Designing a nanobody against the bacterial UPF0251 protein SAMN05444280_11519

The starting design was a 124-residue nanobody modelled against the bacterial UPF0251 protein SAMN05444280_11519. All structures and changes in binding were predicted computationally, and none was confirmed by measurement.

Target: MPRPKNSRSIHEPPLFTEFKPVGVAAKSLLQNNLSLDEYEAVRLADLLELSHEEAAGEMEISRSTFSRLVAVARAKITDTLVNGKMLTIGGGNIHFRKNIIRCLDCGYLFKTKINSTLQKCPQCQSNRLQNLAGGFGHGRCCTKI

Starting design: EVQLVESGGGLVQPGGSLTLSCAASGFTRRPKAMAWYRQAPGKKRELVAGIINSGITYYMDSVKGRFTISRDNAKNSVYLQMNSLRAEDTAVYYCATERGLGTRLGTFRPDYLWGQGTLVTVSS

Numbering is sequential along each chain, and residues are the binder's unless marked as the target's. In CDR1, Arg29 formed a salt bridge with target Glu58, while CDR2 lay against target Leu47, Leu48 and Glu49 at the end of a helix. In CDR3, Leu101 and Thr103 rested on target Leu48, Arg104 paired with target Glu12, and Glu98 and Phe108 reached the target strand carrying Leu109 and Lys111. Each design was compared with the parent sequence, meaning the best one so far.

1. T107I+R109S replaced two CDR3 residues that only grazed target Leu109. The pair was classified as strongly affinity-enhancing in the prediction and was carried forward. Ile107 nestled among target Leu15, Ile100, Leu109, Phe110 and Lys111. Ser109 touched that lysine, and Phe108 gained a backbone-to-backbone hydrogen bond with it. Filling a hydrophobic patch probably helped, as may removing a positive charge near the lysine.

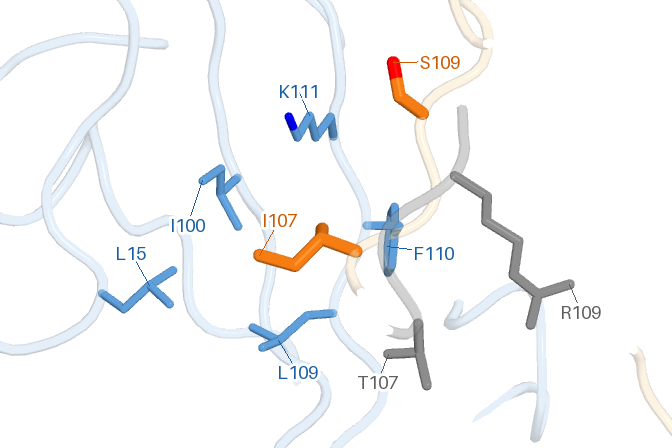
T107I+R109S by target Leu15, Ile100 and Lys111, with the old binder laid onto the new pose, old side chains gray, new ones orange and target residues blue. Each close-up shows one of several predicted models, with close polar atoms joined by dashes; the text goes by what most predictions agree on, which may be fewer bonds.

2. S54R+I107Y+F108P+S109R altered those three strand contacts and Ser54, which hydrogen-bonded to the backbone of target Leu47. The edits weakened predicted binding. Tyr107 kept only target Leu15 and Leu109, Pro108 lost the backbone bond, and neither arginine found a firm partner. A poorer fit along the strand was the likely cause.

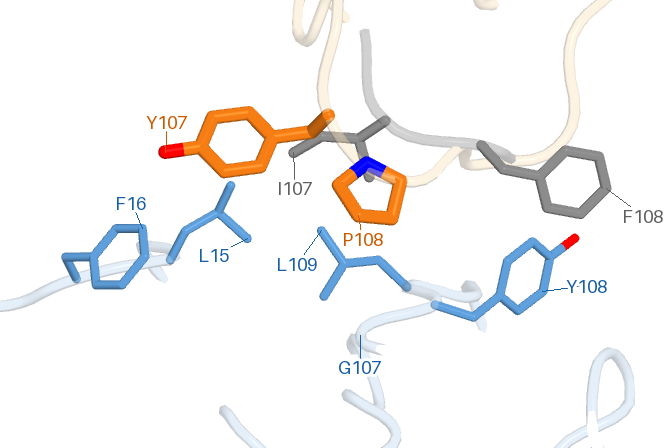
I107Y+F108P by target Leu15, Tyr108 and Leu109, with the old binder laid onto the new pose.

3. R29Y+L101F+I107L+S109G changed two residues touching target Glu58 and two touching target Lys111. What this did, in the model, was reduce binding. Tyr29 lost the salt bridge, Leu107 missed target Ile100 and Gly109 made little contact, although Phe101 added target Leu50. Leucine branches differently from isoleucine and may have fitted the patch less well.

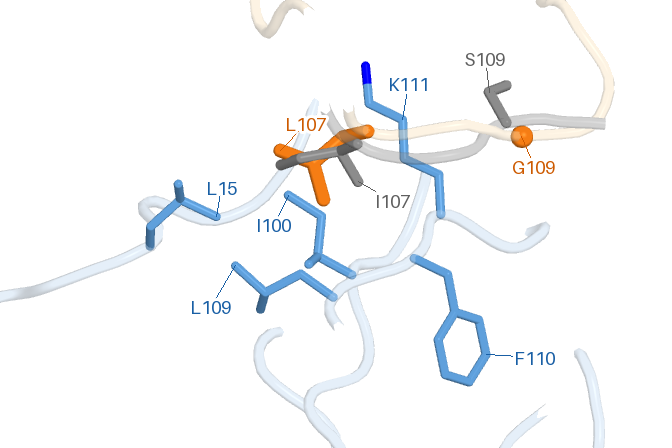
I107L+S109G by target Leu15, Ile100 and Lys111.

4. K32Y+E98D+L101H+S109Y replaced two residues lying on target Leu48, the serine on target Lys111, and Glu98, which bridged target Lys98 and Lys111. This sequence was predicted to bind far more loosely. The pose shifted, Asp98 held no steady contact and CDR2 lost contacts, though all three new rings touched the target. Aspartate was perhaps too short to reach the lysines.

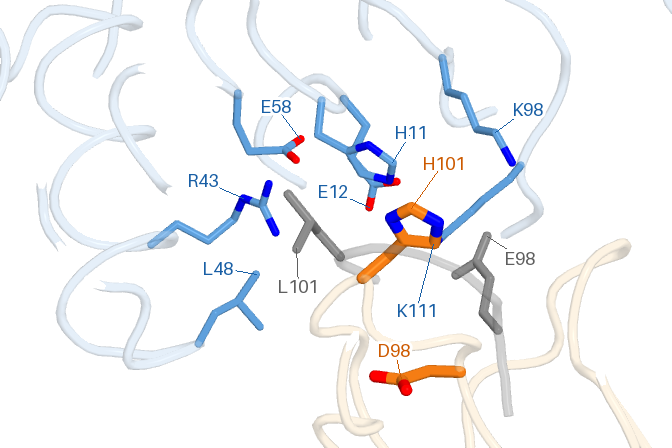
L101H+E98D by target His11, Leu48, Lys98 and Lys111.

5. R29G+E98L+S109T exchanged the salt-bridge partners of target Glu58, Lys98 and Lys111, along with the serine against Lys111. The computed classification was strongly affinity-reducing. No reliable pose emerged, so the loss of charge pairing remained only a plausible explanation.

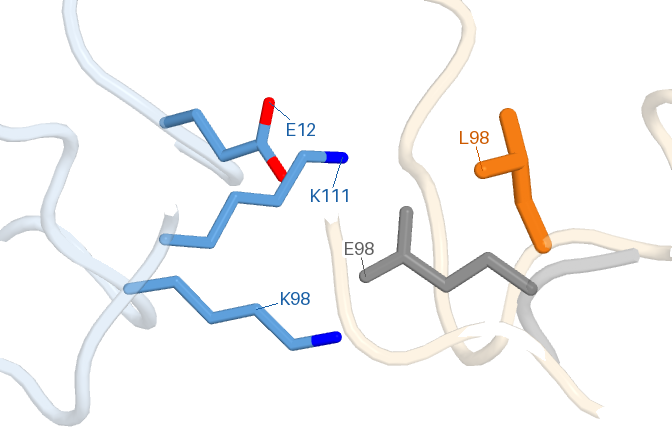
E98L by target Glu12, Lys98 and Lys111, with the variant laid onto the earlier pose.

6. S54G+R99E+R104N+P110S changed Ser54, on target Leu47 and Glu49, and Arg104, whose partners included target Glu12, Leu15 and Tyr39. Arg99 and Pro110 had little or no contact. The edits improved predicted binding and entered the parent sequence. Glu99 and Asn104 made backbone hydrogen bonds to target Lys98 and Lys111 respectively, Tyr112 engaged target Lys111, and Gly54 and Ser110 were free. A less positive CDR3 may have suited these lysines.

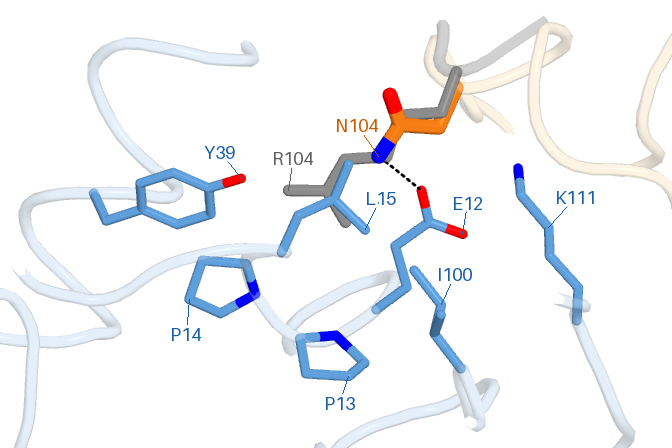
R104N by target Glu12, Leu15, Tyr39 and Lys111.

7. N53W+Y112V replaced an asparagine hydrogen-bonded to the backbone of target Leu47 and Leu48, and the tyrosine on target Lys111. What the pair did was sharply reduce predicted binding. Trp53 merely leaned on target Leu48, and Val112 had no steady partner. Lost hydrogen bonds at either site could have been responsible.

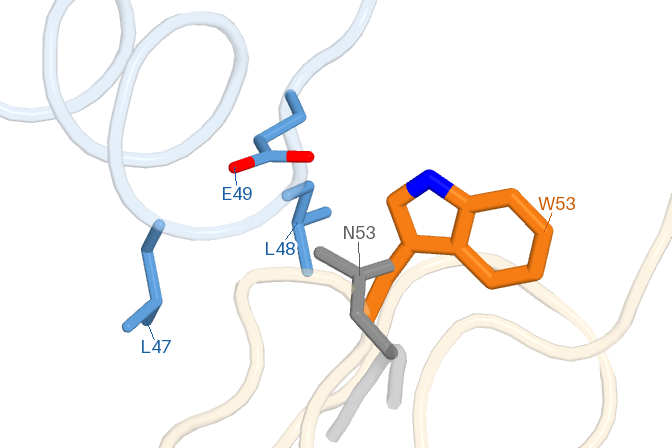
N53W by target Leu47, Leu48 and Glu49.

8. N104G+I107L+F108G+S109R changed four residues that all contacted target Lys111. The resulting sequence was expected to bind far more loosely. Both glycines lost backbone bonds, Leu107 missed target Ile100 and Phe110, and Arg109 sat near target Lys111, which Tyr112 released. Extra flexibility and charge repulsion probably compounded the poorer packing.

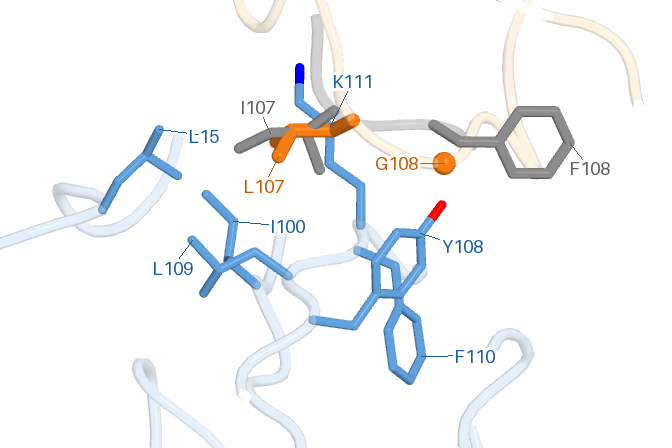
I107L+F108G by target Leu15, Ile100, Phe110 and Lys111.

9. G102T+I107Y altered Gly102, whose backbone bonded to target His11, and the isoleucine in the hydrophobic patch. The prediction classed this as affinity-reducing. Thr102 hydrogen-bonded to target Lys111 while Tyr112 let go of it, and Tyr107 again reached only target Leu15 and Leu109. The ring seemed too bulky to settle where isoleucine had.

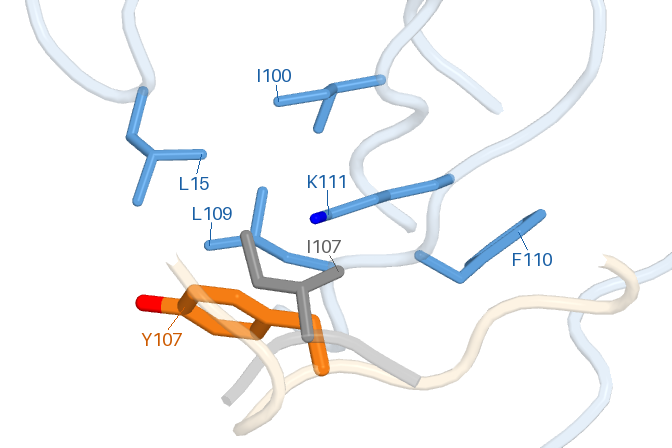
I107Y by target Leu15, Ile100 and Leu109.

10. I52L+E98V+G102R+Y112V changed Ile52 on target Leu47, Gly102 at target His11, and two partners of target Lys111. The edits greatly weakened predicted binding. The binder could not be placed with confidence, so no contacts explained the result, though removing polar partners of the lysine was a likely cost.

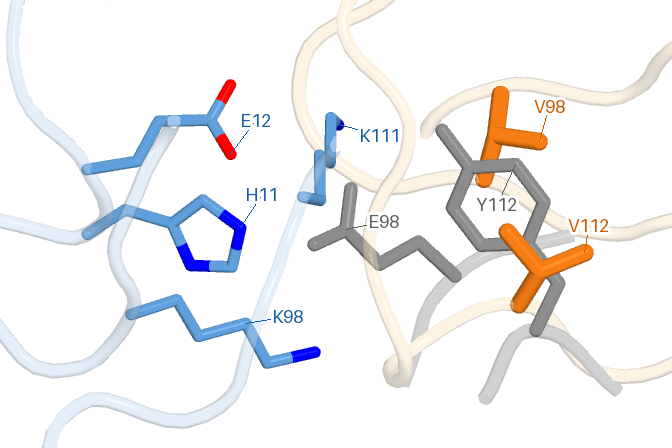
E98V+Y112V by target His11, Lys98 and Lys111, with the variant laid onto the earlier pose.

11. E98Q+E99D+N104Y+S109P replaced four residues touching target Lys98, Lys111 or both. Their computed effect was to reduce binding steeply. Gln98 and Pro109 held no steady contacts, and Ile107 lost much of its packing. Asp99 paired with target Lys98 and Tyr104 covered target Leu15 and Ile100, without compensating. Since glutamine matches glutamate in length, the charge at position 98 probably mattered.

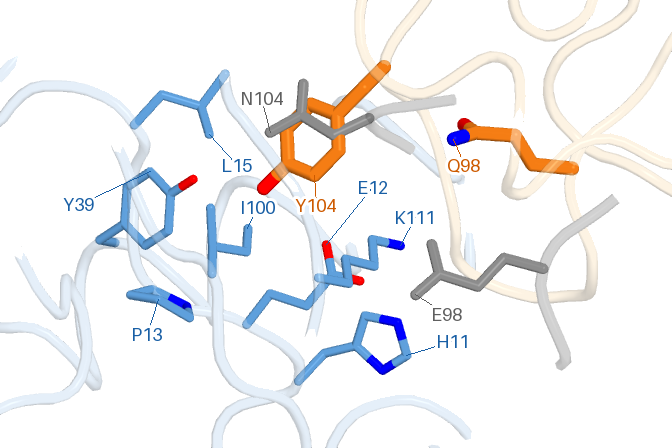
N104Y+E98Q by target His11, Leu15, Ile100 and Lys111.

12. R29F+N104Q+S110P changed the arginine paired with target Glu58, the asparagine bonded through its backbone to target Lys111, and a free serine. This sequence was predicted to bind more tightly and became the parent sequence. Gln104 kept the backbone bond, while Phe29 and Pro110 had no steady contacts. The edited residues' contacts did not explain the gain, but a new salt bridge from Arg30 to target Glu54 may have contributed.

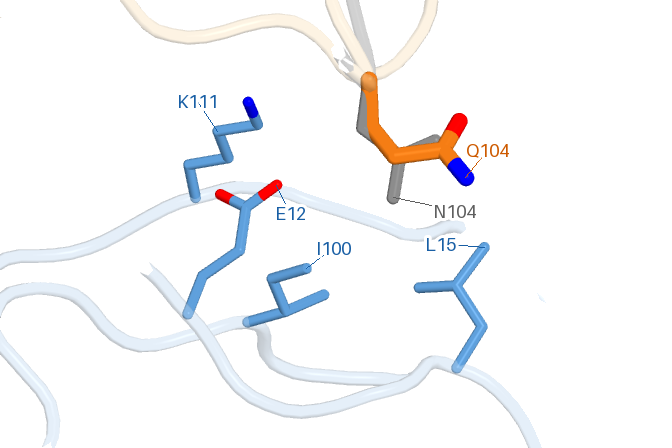
N104Q by target Glu12, Leu15, Ile100 and Lys111.

13. R30S+P31Y+L101F+S109E replaced that bridging arginine, two residues resting on target Leu50, and the serine on target Lys111. The predicted classification was affinity-reducing. Ser30 lost contact, although Tyr31 hydrogen-bonded to target Glu54, Phe101 added target Leu48 and Glu109 paired with target Lys98. These additions perhaps failed to repay the loss of Arg30.

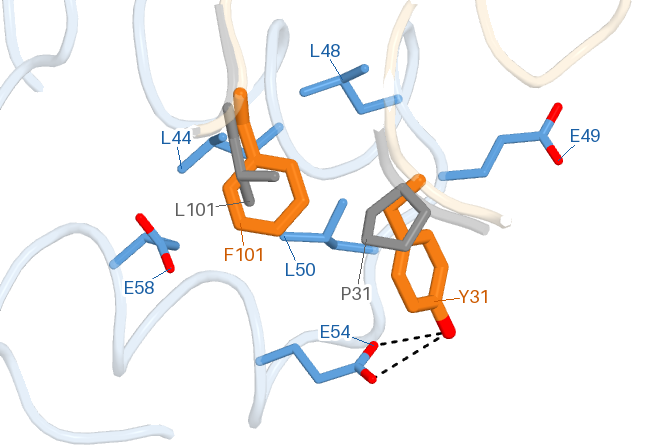
L101F+P31Y by target Leu48, Leu50, Glu54 and Glu58.

14. R30P+N53R+L101M+I107Y changed Arg30 at target Glu54, Asn53, now only brushing the target, Leu101 on target Leu50 and Glu58, and Ile107 in its patch. The edits greatly weakened modelled binding. Met101 added target Leu44 and Leu48, but Pro30 lost the salt bridge, Arg53 made little contact and Tyr107 covered less of the patch. Losses at two separate sites probably added up.

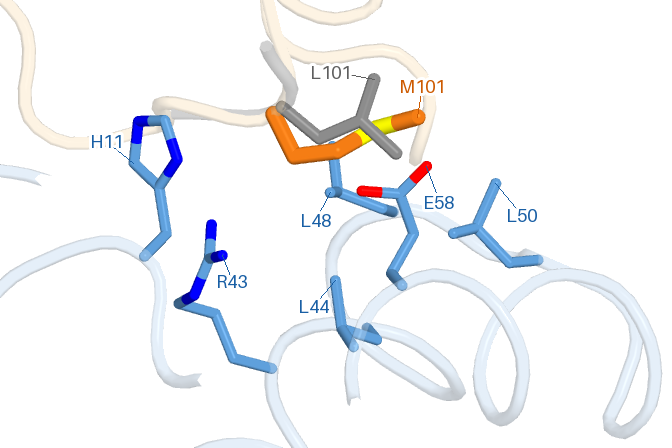
L101M by target Leu44, Leu48, Leu50 and Glu58.

15. N53G+E99D+Q104F+I107F altered two marginal contacts, the glutamine at target Lys111, and the isoleucine in the patch. What the set did was lower predicted binding. Asp99 made a backbone bond to target Lys98, but Phe104 lost the one to target Lys111, and Phe107 missed target Ile100 and Phe110. Hydrophobicity alone appeared insufficient at position 107.

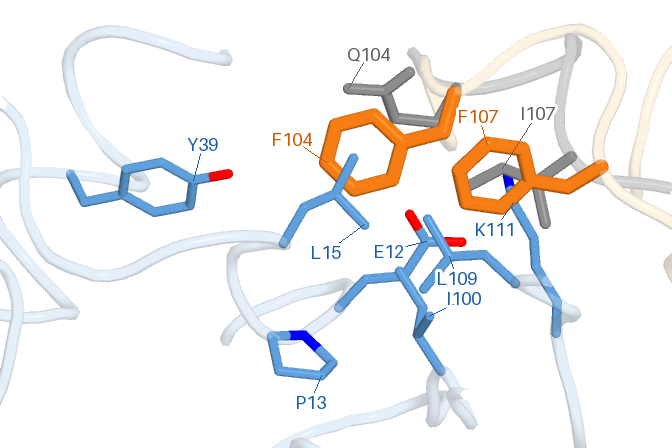
I107F+Q104F by target Leu15, Ile100, Leu109 and Lys111.

16. Q104G+F108P+S109R replaced three neighbours of target Lys111. The sequence was computed to bind far more loosely. Pro108 retained a backbone bond, but Gly104 did not, Arg109 pressed against target Lys98 and Lys111, and Ile107 slipped off target Ile100. Charge repulsion and an altered loop shape were plausible causes.

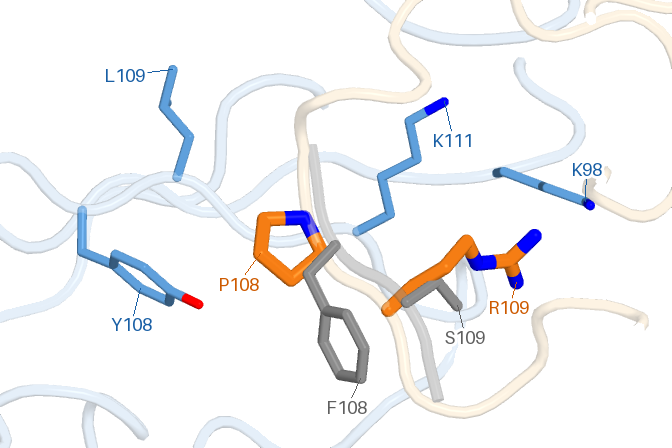
F108P+S109R by target Lys98, Tyr108 and Lys111.

17. G100A+G102H+I107L changed two glycines beside target His11 and the isoleucine in the patch. The edits severely weakened predicted binding. With no dependable pose, the reason stayed uncertain, though the loop may have lacked room for side chains at the glycine positions.

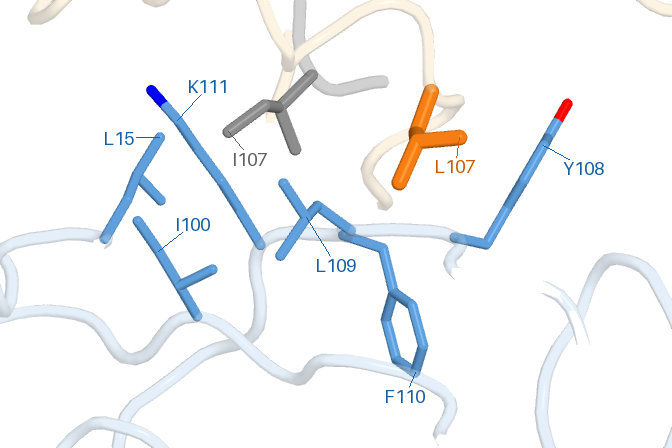
I107L by target Leu15, Ile100 and Leu109, with the variant laid onto the earlier pose.

Design 12 was the best overall, with a confidently modelled interface and predicted binding far better than the start. It differed from the start by R29F+S54G+R99E+R104Q+T107I+R109S, position 110 having returned to proline.

Final design: EVQLVESGGGLVQPGGSLTLSCAASGFTFRPKAMAWYRQAPGKKRELVAGIINGGITYYMDSVKGRFTISRDNAKNSVYLQMNSLRAEDTAVYYCATEEGLGTQLGIFSPDYLWGQGTLVTVSS

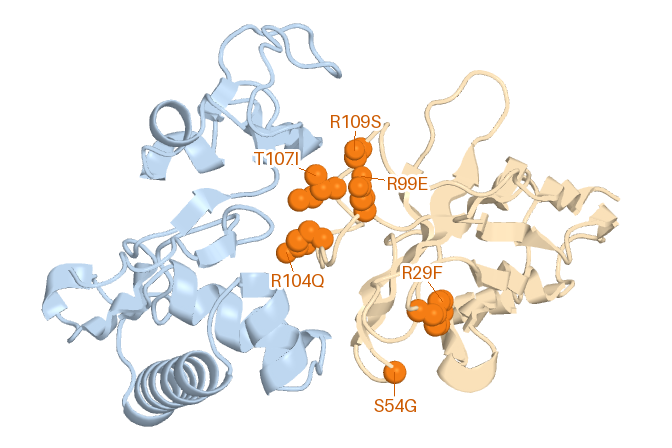
The whole final complex, with the target pale blue, the binder pale orange and side chains that differ from the start as orange spheres.

Because edits always came in groups, preferences at single positions remained inferences. The predictions favored a compact, branched isoleucine at 107 against target Leu15, Ile100, Leu109 and Phe110, and a glutamate at 98 reaching target Lys98 and Lys111. Target Lys111 was further held by Tyr112, a small Ser109 and the backbones of Gln104 and Phe108. On the helical side, they favored Arg30 opposite target Glu54, Leu101 on target Leu50 and Glu58, and Ile52 and Thr103 on target Leu47, with Gly102 nearby at target His11. They disfavored designs that put leucine or an aromatic ring at 107, shortened or neutralized Glu98, removed Tyr112, placed glycine or proline at 108, or brought arginine at 109 toward the target's lysines.